# Side-chain replacements in a minibinder against a Streptomyces protein

The target is a bacterial transcriptional activator domain-containing protein from Streptomyces, possibly a single domain of it. The binder is a helical miniprotein of 81 residues.

Target sequence: MLLDDGDLDAAWREAIGRADDRQLQRLADLSRETRLVDALAVYLRLVGQLKEPTGDRVYERMARLLLDARACHRALGTEEEFTACLAALRTELKRRRKLMSILDRHGL

Starting binder sequence: EEEEEEEEKRREELALKNYREIVAAFREAREILEPSGSEEGKEEVKKLLEEVRNFLEKTPDAIYLFAYFDAMASEFRSVLQ

Co-folded model of the target and the binder:
């Protein structure tokens, strides 16, 4: 069972191999200042899992996860790498015009 | 308590170190391909990216960095194919 008492190191150890996507996202959100690299990696993992499904809900969730990843990259000083990652994602999924529009609306 | 805090500091330092090595590898790959995209340069980049992937497979606590690696590696997919 994940502890929700601020002991983030113990929570991350328990989450490896056990936590579902929602638990991982919540843990990443709580850990953005103390485990920034791990949070970034979780956000990108979740984005990758959203590449196969379609629909407005999926696309909106992907956009918000990308905003979270951008914030992590900015905090790490590696925004150039986020820009490259986003460009590659847009190229891979360019046929999904609704997704492209949704990303545009979020300033991505 | 103090022992647990010291282990957390070491883990964060290692995670940051591994992240920076991946970033450096991708930046190097871009520099290698930027002048011309020669066949020699493409082979060098393939080798470099394979070394990063192998490193991550052998590194404990790096499992989530594979998602970052895969996302960044897609930039090179068409150029290297």
């Amino acid at each position: 069972m994940l502890l929700d008492d601020g002991d983030l190191d113990a929570a991350w150890r328990e989450a490896i191999g056990r936590a579902d996507d929602r638990q991982l996202q919540r843990l990443a959100d709580l850990s953005r200042e103390t485990r920034l690299v791990d949070a970034l990696a979780v956000y990108l993992r979740l984005v990758g899992q959203l590449k196969e499904p379609t629909g407005d809900r999926v696309y909106e969730r992907m956009a918000r996860l990308l905003l979270d990843a951008r914030a992590c990259h900015r905090a790490l000083g590696t925004e150039e790498e986020f820009t490259a990652c986003l460009a590659a994602l847009r190229t891979e999924l360019k046929r999904r015009r609704k997704l492209m529009s949704i990303l545009d609306r979020h300033g991505l | 308590e103090e022992e647990e805090e010291e282990e957390e500091k070491r883990r964060e330092e290692l995670a940051l170190k591994n992240y920076r090595e991946i970033v450096a590898a991708f930046r190097e790959a871009r520099e290698i391909l930027e002048p011309s995209g020669s066949e020699e340069g493409k082979e060098e980049v393939k080798k470099l990216l394979e070394e990063v992937r192998n490193f991550l497979e052998k590194t404990p606590d790096a499992i989530y960095l594979f998602a970052y690696f895969d996302a960044m590696a897609s930039e090179f997919r068409s150029v290297l194919q």

The target's site is mostly helical, mixing nonpolar residues such as V37, L40 and L44 with charged ones such as R35, D38 and E81.

All structures and binding effects described here are computed predictions, not experimental measurements. Each variant is compared with the parent sequence, meaning the best design up to that point.

## A to G at position 67

Is A to G at position 67 a predicted upgrade?

Result: No, a downgrade. Neither the starting binder nor this variant can be placed reliably on the target, so contacts offer no explanation. Glycine's flexibility may destabilize the binder's third helix, and A67 stays.

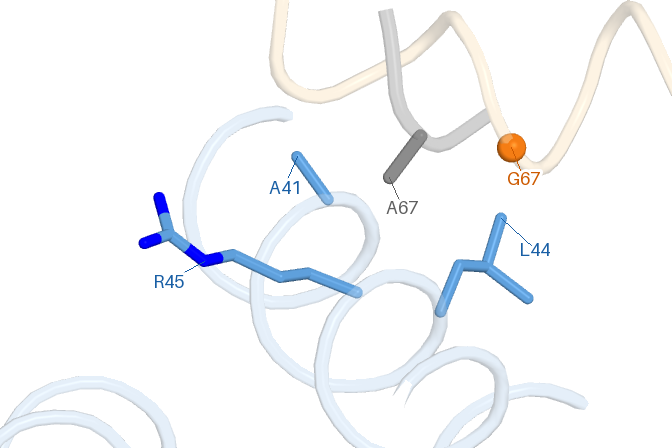
A to G at position 67, with the old side chain in gray, the new residue in orange, and target A41, L44 and R45 in blue. Throughout, dashed lines are the polar contacts of just the one model drawn; the text counts only contacts that most of the models share.

## R to Q at position 27

Up, down, or flat: how does R to Q at position 27 affect predicted binding?

Result: Flat. Removing this positive charge from the binder's first helix leaves its placement just as uncertain, and the parent sequence is kept.

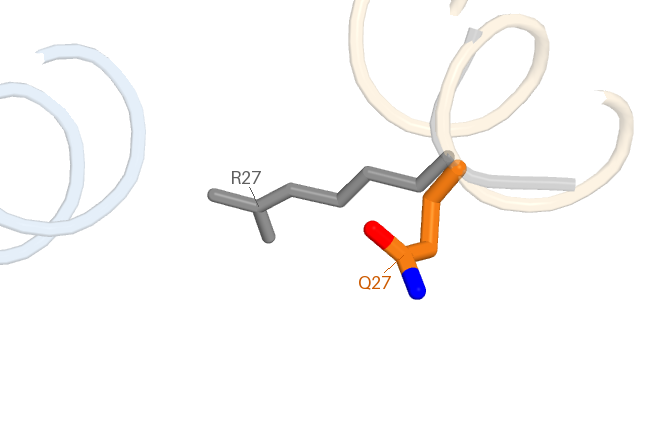
R to Q at position 27, with the old binder overlaid on the new pose and no target residue near enough to draw.

## E to H at position 4

What consequence does E to H at position 4 have for predicted binding?

Result: Essentially none. The replacement removes one charge from the acidic start of the first helix, but no dependable binding mode emerges. It is not adopted.

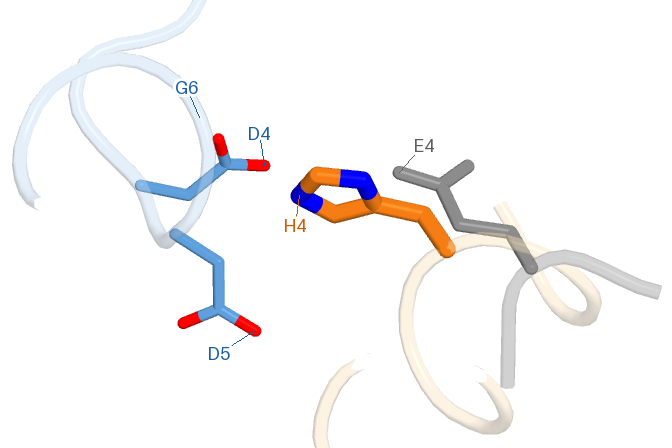
E to H at position 4 near target D4, D5 and G6, with the old binder overlaid on the new pose.

## V to A at position 23 and R to H at position 27

Do V to A at position 23 and R to H at position 27 strengthen, weaken or preserve binding?

Result: They weaken it, by the computed estimate. Both lie in the first helix, and the binder's placement remains unresolved. Losing valine's nonpolar bulk may matter, but the two effects cannot be separated. Neither is kept.

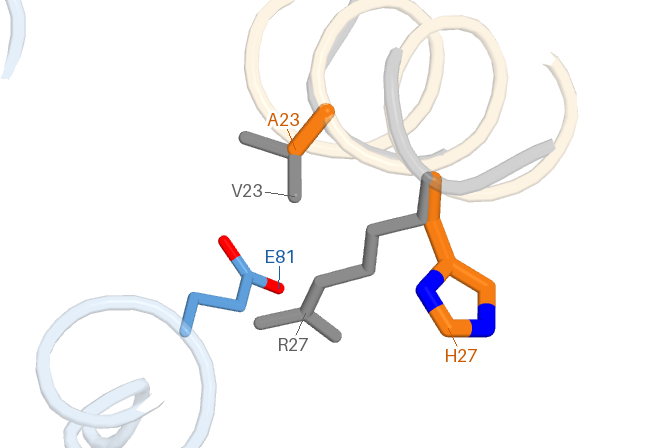
V to A at position 23 and R to H at position 27 near target E81, with the old binder overlaid on the new pose.

## V to H at position 23

Is V to H at position 23 a predicted upgrade?

Result: No, a downgrade. There are no trustworthy contacts to compare, though this first-helix position may suit a compact nonpolar side chain better than a polar ring. The binder retains V23.

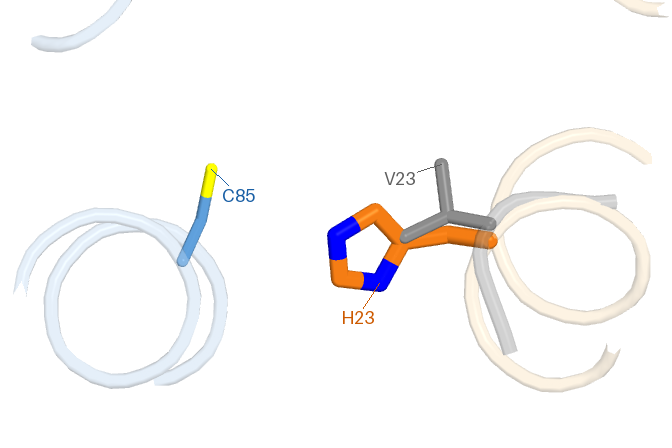
V to H at position 23 near target C85, with the old binder overlaid on the new pose.

## L to N at position 16 and E to L at position 75

Up, down, or flat: how do L to N at position 16 and E to L at position 75 affect predicted binding?

Result: Flat. The first helix gains a polar amide and the third trades an acid for a nonpolar group, yet the binder still has no clear placement. The parent sequence stands.

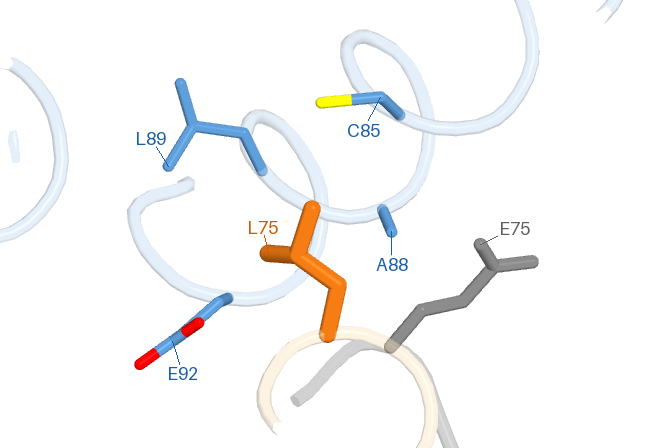
E to L at position 75 near target C85, A88, L89 and E92, with the old binder overlaid on the new pose.

## A to M at position 15

What consequence does A to M at position 15 have for binding?

Result: Predicted binding is about the same. A longer nonpolar side chain at this first-helix position does not settle how the proteins meet, and it is not kept.

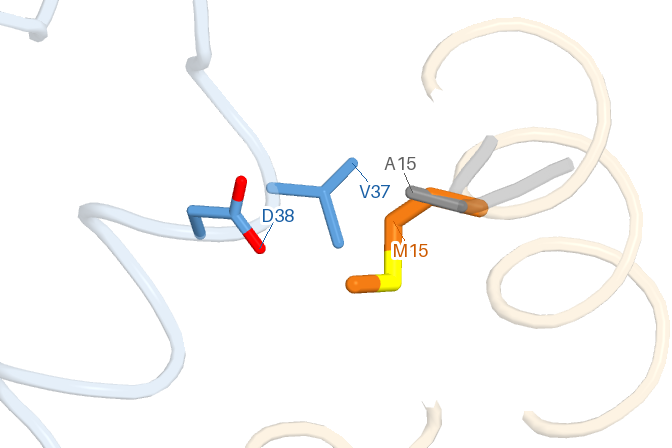
A to M at position 15 beside target V37 and D38.

## A to Q at position 15 and I to P at position 63

Do A to Q at position 15 and I to P at position 63 strengthen, weaken or preserve binding?

Result: They strengthen it, by the computed estimate. The binder now takes a well-defined position. Its Q15, in the first helix, rests against target V37 and hydrogen-bonds to target D38, while its P63, in the third, lies against target I16.

Glutamine can donate a hydrogen bond where alanine and methionine side chains cannot, and proline often suits the beginning of a helix. Either or both could explain the gain, and both enter the parent sequence.

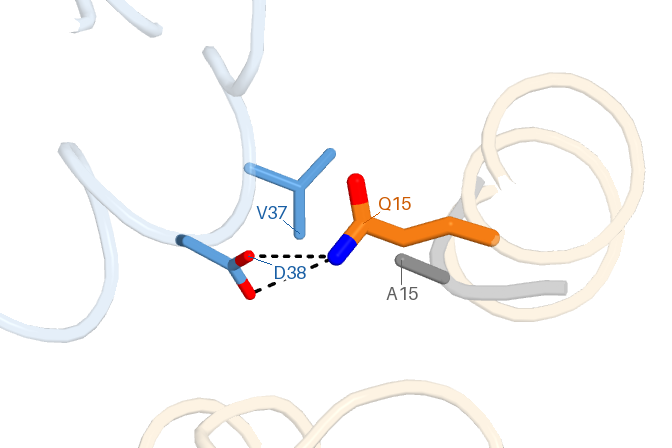
A to Q at position 15 beside target V37 and D38.

## Y to S at position 64

Is Y to S at position 64 a predicted upgrade?

Result: Yes, a large upgrade. In the binder's third helix, Y64 presses against target W12, D38 and V42. Serine touches only D38 of these, but adds a hydrogen bond to it. A small hydroxyl probably serves this acid better than a bulky ring that may crowd it.

The gain comes even though binder R11 moves near the similarly charged target R13 and binder R27 stops packing against target E81. S64 is carried forward.

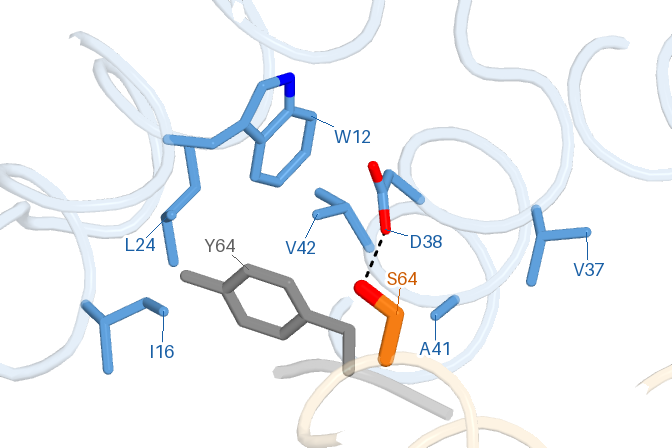
Y to S at position 64 among target residues including W12, V37, D38 and V42.

## F to Y at position 26 and R to Y at position 30

Up, down, or flat: how do F to Y at position 26 and R to Y at position 30 affect predicted binding?

Result: Down, sharply. In the parent sequence's first helix, F26 only grazes target E81, while R30 forms a salt bridge with E81 and leans on target A84. The variant can no longer be placed reliably. Losing the salt bridge is a plausible cause, although the new hydroxyl at position 26 may contribute. Both are discarded.

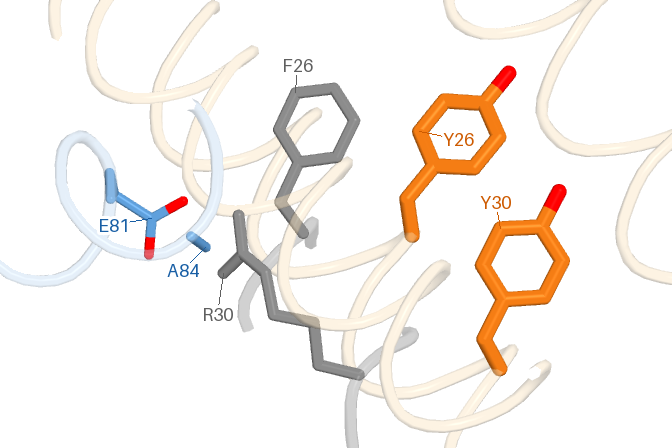
F to Y at position 26 and R to Y at position 30 near target E81 and A84, with the variant overlaid on the earlier pose.

## F to K at position 66

What consequence does F to K at position 66 have for binding?

Result: Predicted binding becomes stronger. Neither side chain at this third-helix position keeps in contact with the target, so the interface does not explain the gain. Lysine may simply suit the binder's own surface better. K66 joins the parent sequence.

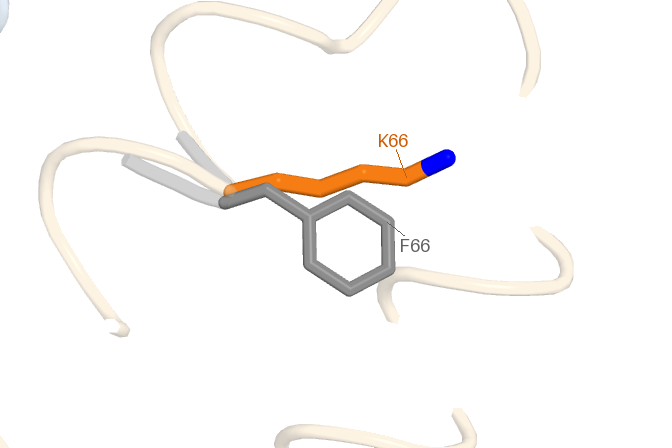
F to K at position 66, with no target residue near enough to draw.

## Q to K at position 15 and A to G at position 71

Do Q to K at position 15 and A to G at position 71 strengthen, weaken or preserve binding?

Result: They weaken it, by the computed estimate. Binder K15 still touches target V37 and replaces glutamine's hydrogen bond with salt bridges to target D9 and D38, but it also approaches the positive target R35. In the third helix, glycine loses alanine's contact with target L44.

Elsewhere, binder D61 and P63 gain contacts with target R13, binder E8 no longer sits close to the charge of target D9, and binder M72 leaves target E81. Repulsion, lost packing or a looser helix may outweigh the new salt bridges. Neither replacement can be blamed alone, and neither is kept.

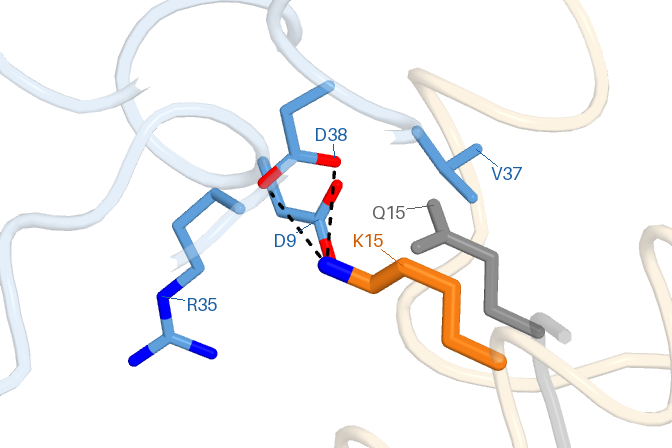
Q to K at position 15 among target D9, R35, V37 and D38.

## R to T at position 20 and A to L at position 71

Is R to T at position 20, together with A to L at position 71, a predicted upgrade?

Result: No, a large downgrade. Position 20, in the first helix, has no lasting target contact before or after. Leucine at 71 touches target L44 as alanine does, while binder R27 gains packing against target E81 and binder R30 loses it against target A84. Leucine may be too bulky for this spot, though threonine could also weaken its helix. The parent sequence stands.

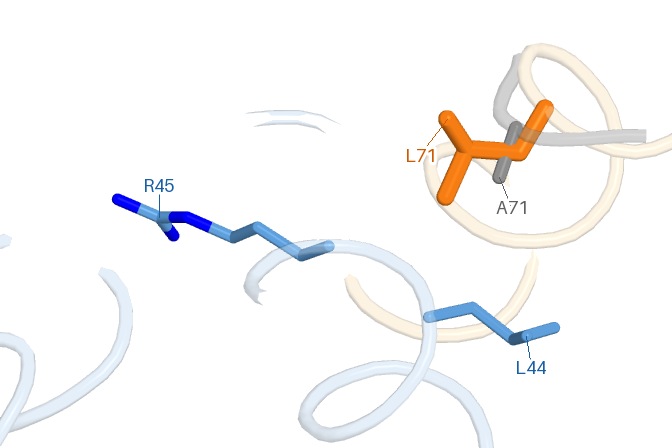
A to L at position 71 beside target L44 and R45.

## E to S at position 3 and E to Q at position 12

Up, down, or flat: how do E to S at position 3 and E to Q at position 12 affect predicted binding?

Result: Up. Position 3, in a loop at the binder's start, has no persistent target contact in either form. In the first helix, binder E12 brushes target T34, and Q12 brushes both T34 and R35. Such light contacts explain little, but reducing the binder's negative charge may help near an acid-bearing site. Both are carried forward.

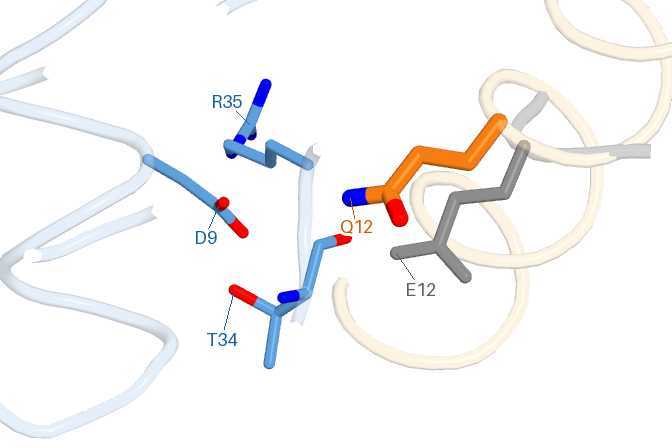
E to Q at position 12 near target D9, T34 and R35.

## R to K at position 27

What consequence does R to K at position 27 have for binding?

Result: Predicted binding is essentially unchanged. In the current parent sequence, R27 forms a salt bridge with target E81, whereas lysine only skims target E80 and E81. That bridge therefore seems dispensable. With nothing gained, R27 stays.

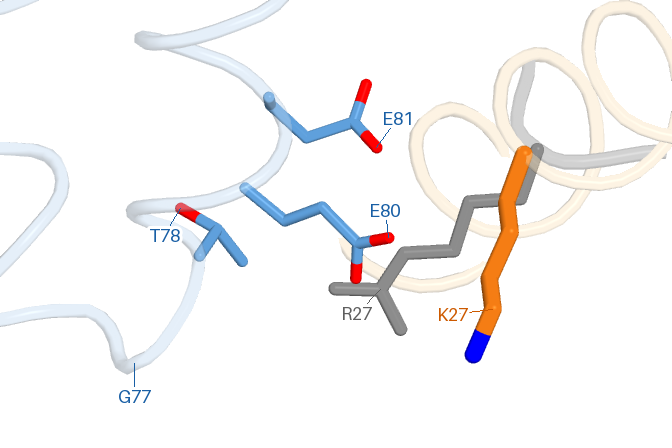
R to K at position 27 near target G77, T78, E80 and E81.

## E to Q at position 75

Does E to Q at position 75 strengthen, weaken or preserve binding?

Result: It strengthens binding, by the computed estimate. In the third helix, binder E75 rests on target A88, while glutamine lightly touches target A84 and A88. Binder Y68 switches from packing against target H73 to hydrogen-bonding with it, taking over from binder Y19, and binder R27 loses its salt bridge to target E81.

A neutral amide may be easier to accommodate beside alanines than a charge. The earlier variant with leucine here shows no gain, but it carries another replacement and lacks a defined interface. Q75 is kept.

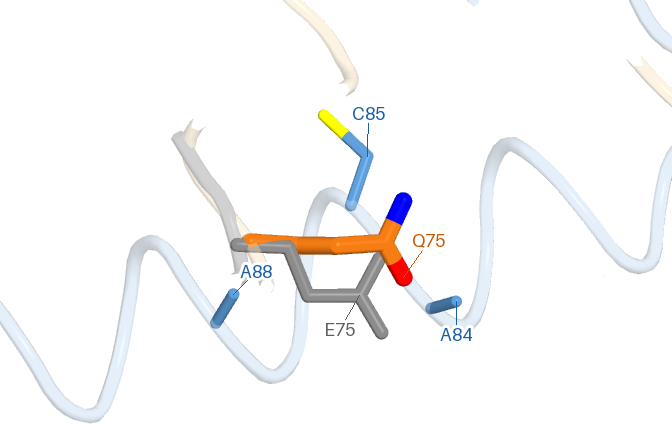
E to Q at position 75 near target A84, C85 and A88.

## Q to H at position 15 and F to R at position 26

Is Q to H at position 15, together with F to R at position 26, a predicted upgrade?

Result: No, a large downgrade. In the parent sequence, Q15 engages target V37 and D38, and F26 just reaches target E81. With both first-helix residues replaced, the binder's placement becomes uncertain. Histidine may miss glutamine's hydrogen-bond geometry, or phenylalanine may support the binder's fold. Neither replacement is adopted.

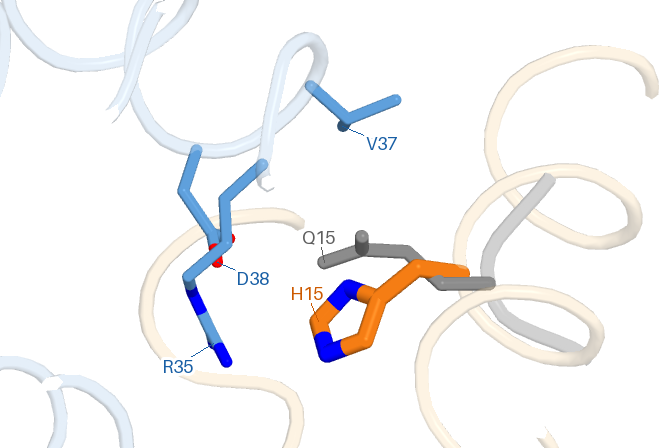
Q to H at position 15 near target R35, V37 and D38.

## The best design

The best design is the variant that introduces E to Q at position 75. It also carries E to S at position 3, E to Q at position 12, A to Q at position 15, I to P at position 63, Y to S at position 64 and F to K at position 66. It is predicted to be far better than the start, with a confidently modelled interface.

Final binder sequence: EESEEEEEKRRQELQLKNYREIVAAFREAREILEPSGSEEGKEEVKKLLEEVRNFLEKTPDAPSLKAYFDAMASQFRSVLQ

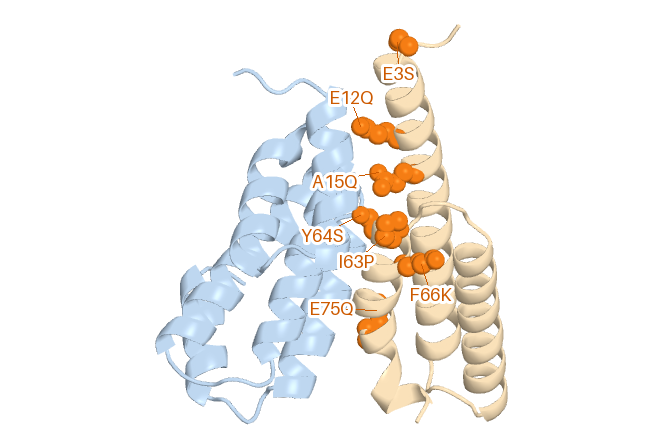
The final complex, with the target in pale blue, the binder in pale orange and side chains that differ from the start as orange spheres.

## What does this target want from a binder?

The predictions favor neutral hydrogen-bond donors facing target D38: a small serine at binder position 64, the clearest single gain, and glutamine at 15, which also covers target V37.

In the middle of the modelled interface, binder Y19 and Y68 cover target L40 and neighboring nonpolar residues while hydrogen-bonding to target T78 and H73, respectively. Binder A71 and M72 meet target L44, and binder V23 meets target T78 and E81. At the edges, binder R30 pairs with target E80 and E81, and binder E8 with target R35. The roles of binder E8, Y19, Y68 and M72 rest on contacts alone, since no variant replaces them.

The predictions also favor lysine at 66, glutamine at 75, and serine at 3 together with glutamine at 12. They disfavor tyrosine at 64, glycine at 67 and histidine at 23. Replacing binder Q15, F26, R30 or A71 also looks risky, although that evidence comes only from paired replacements.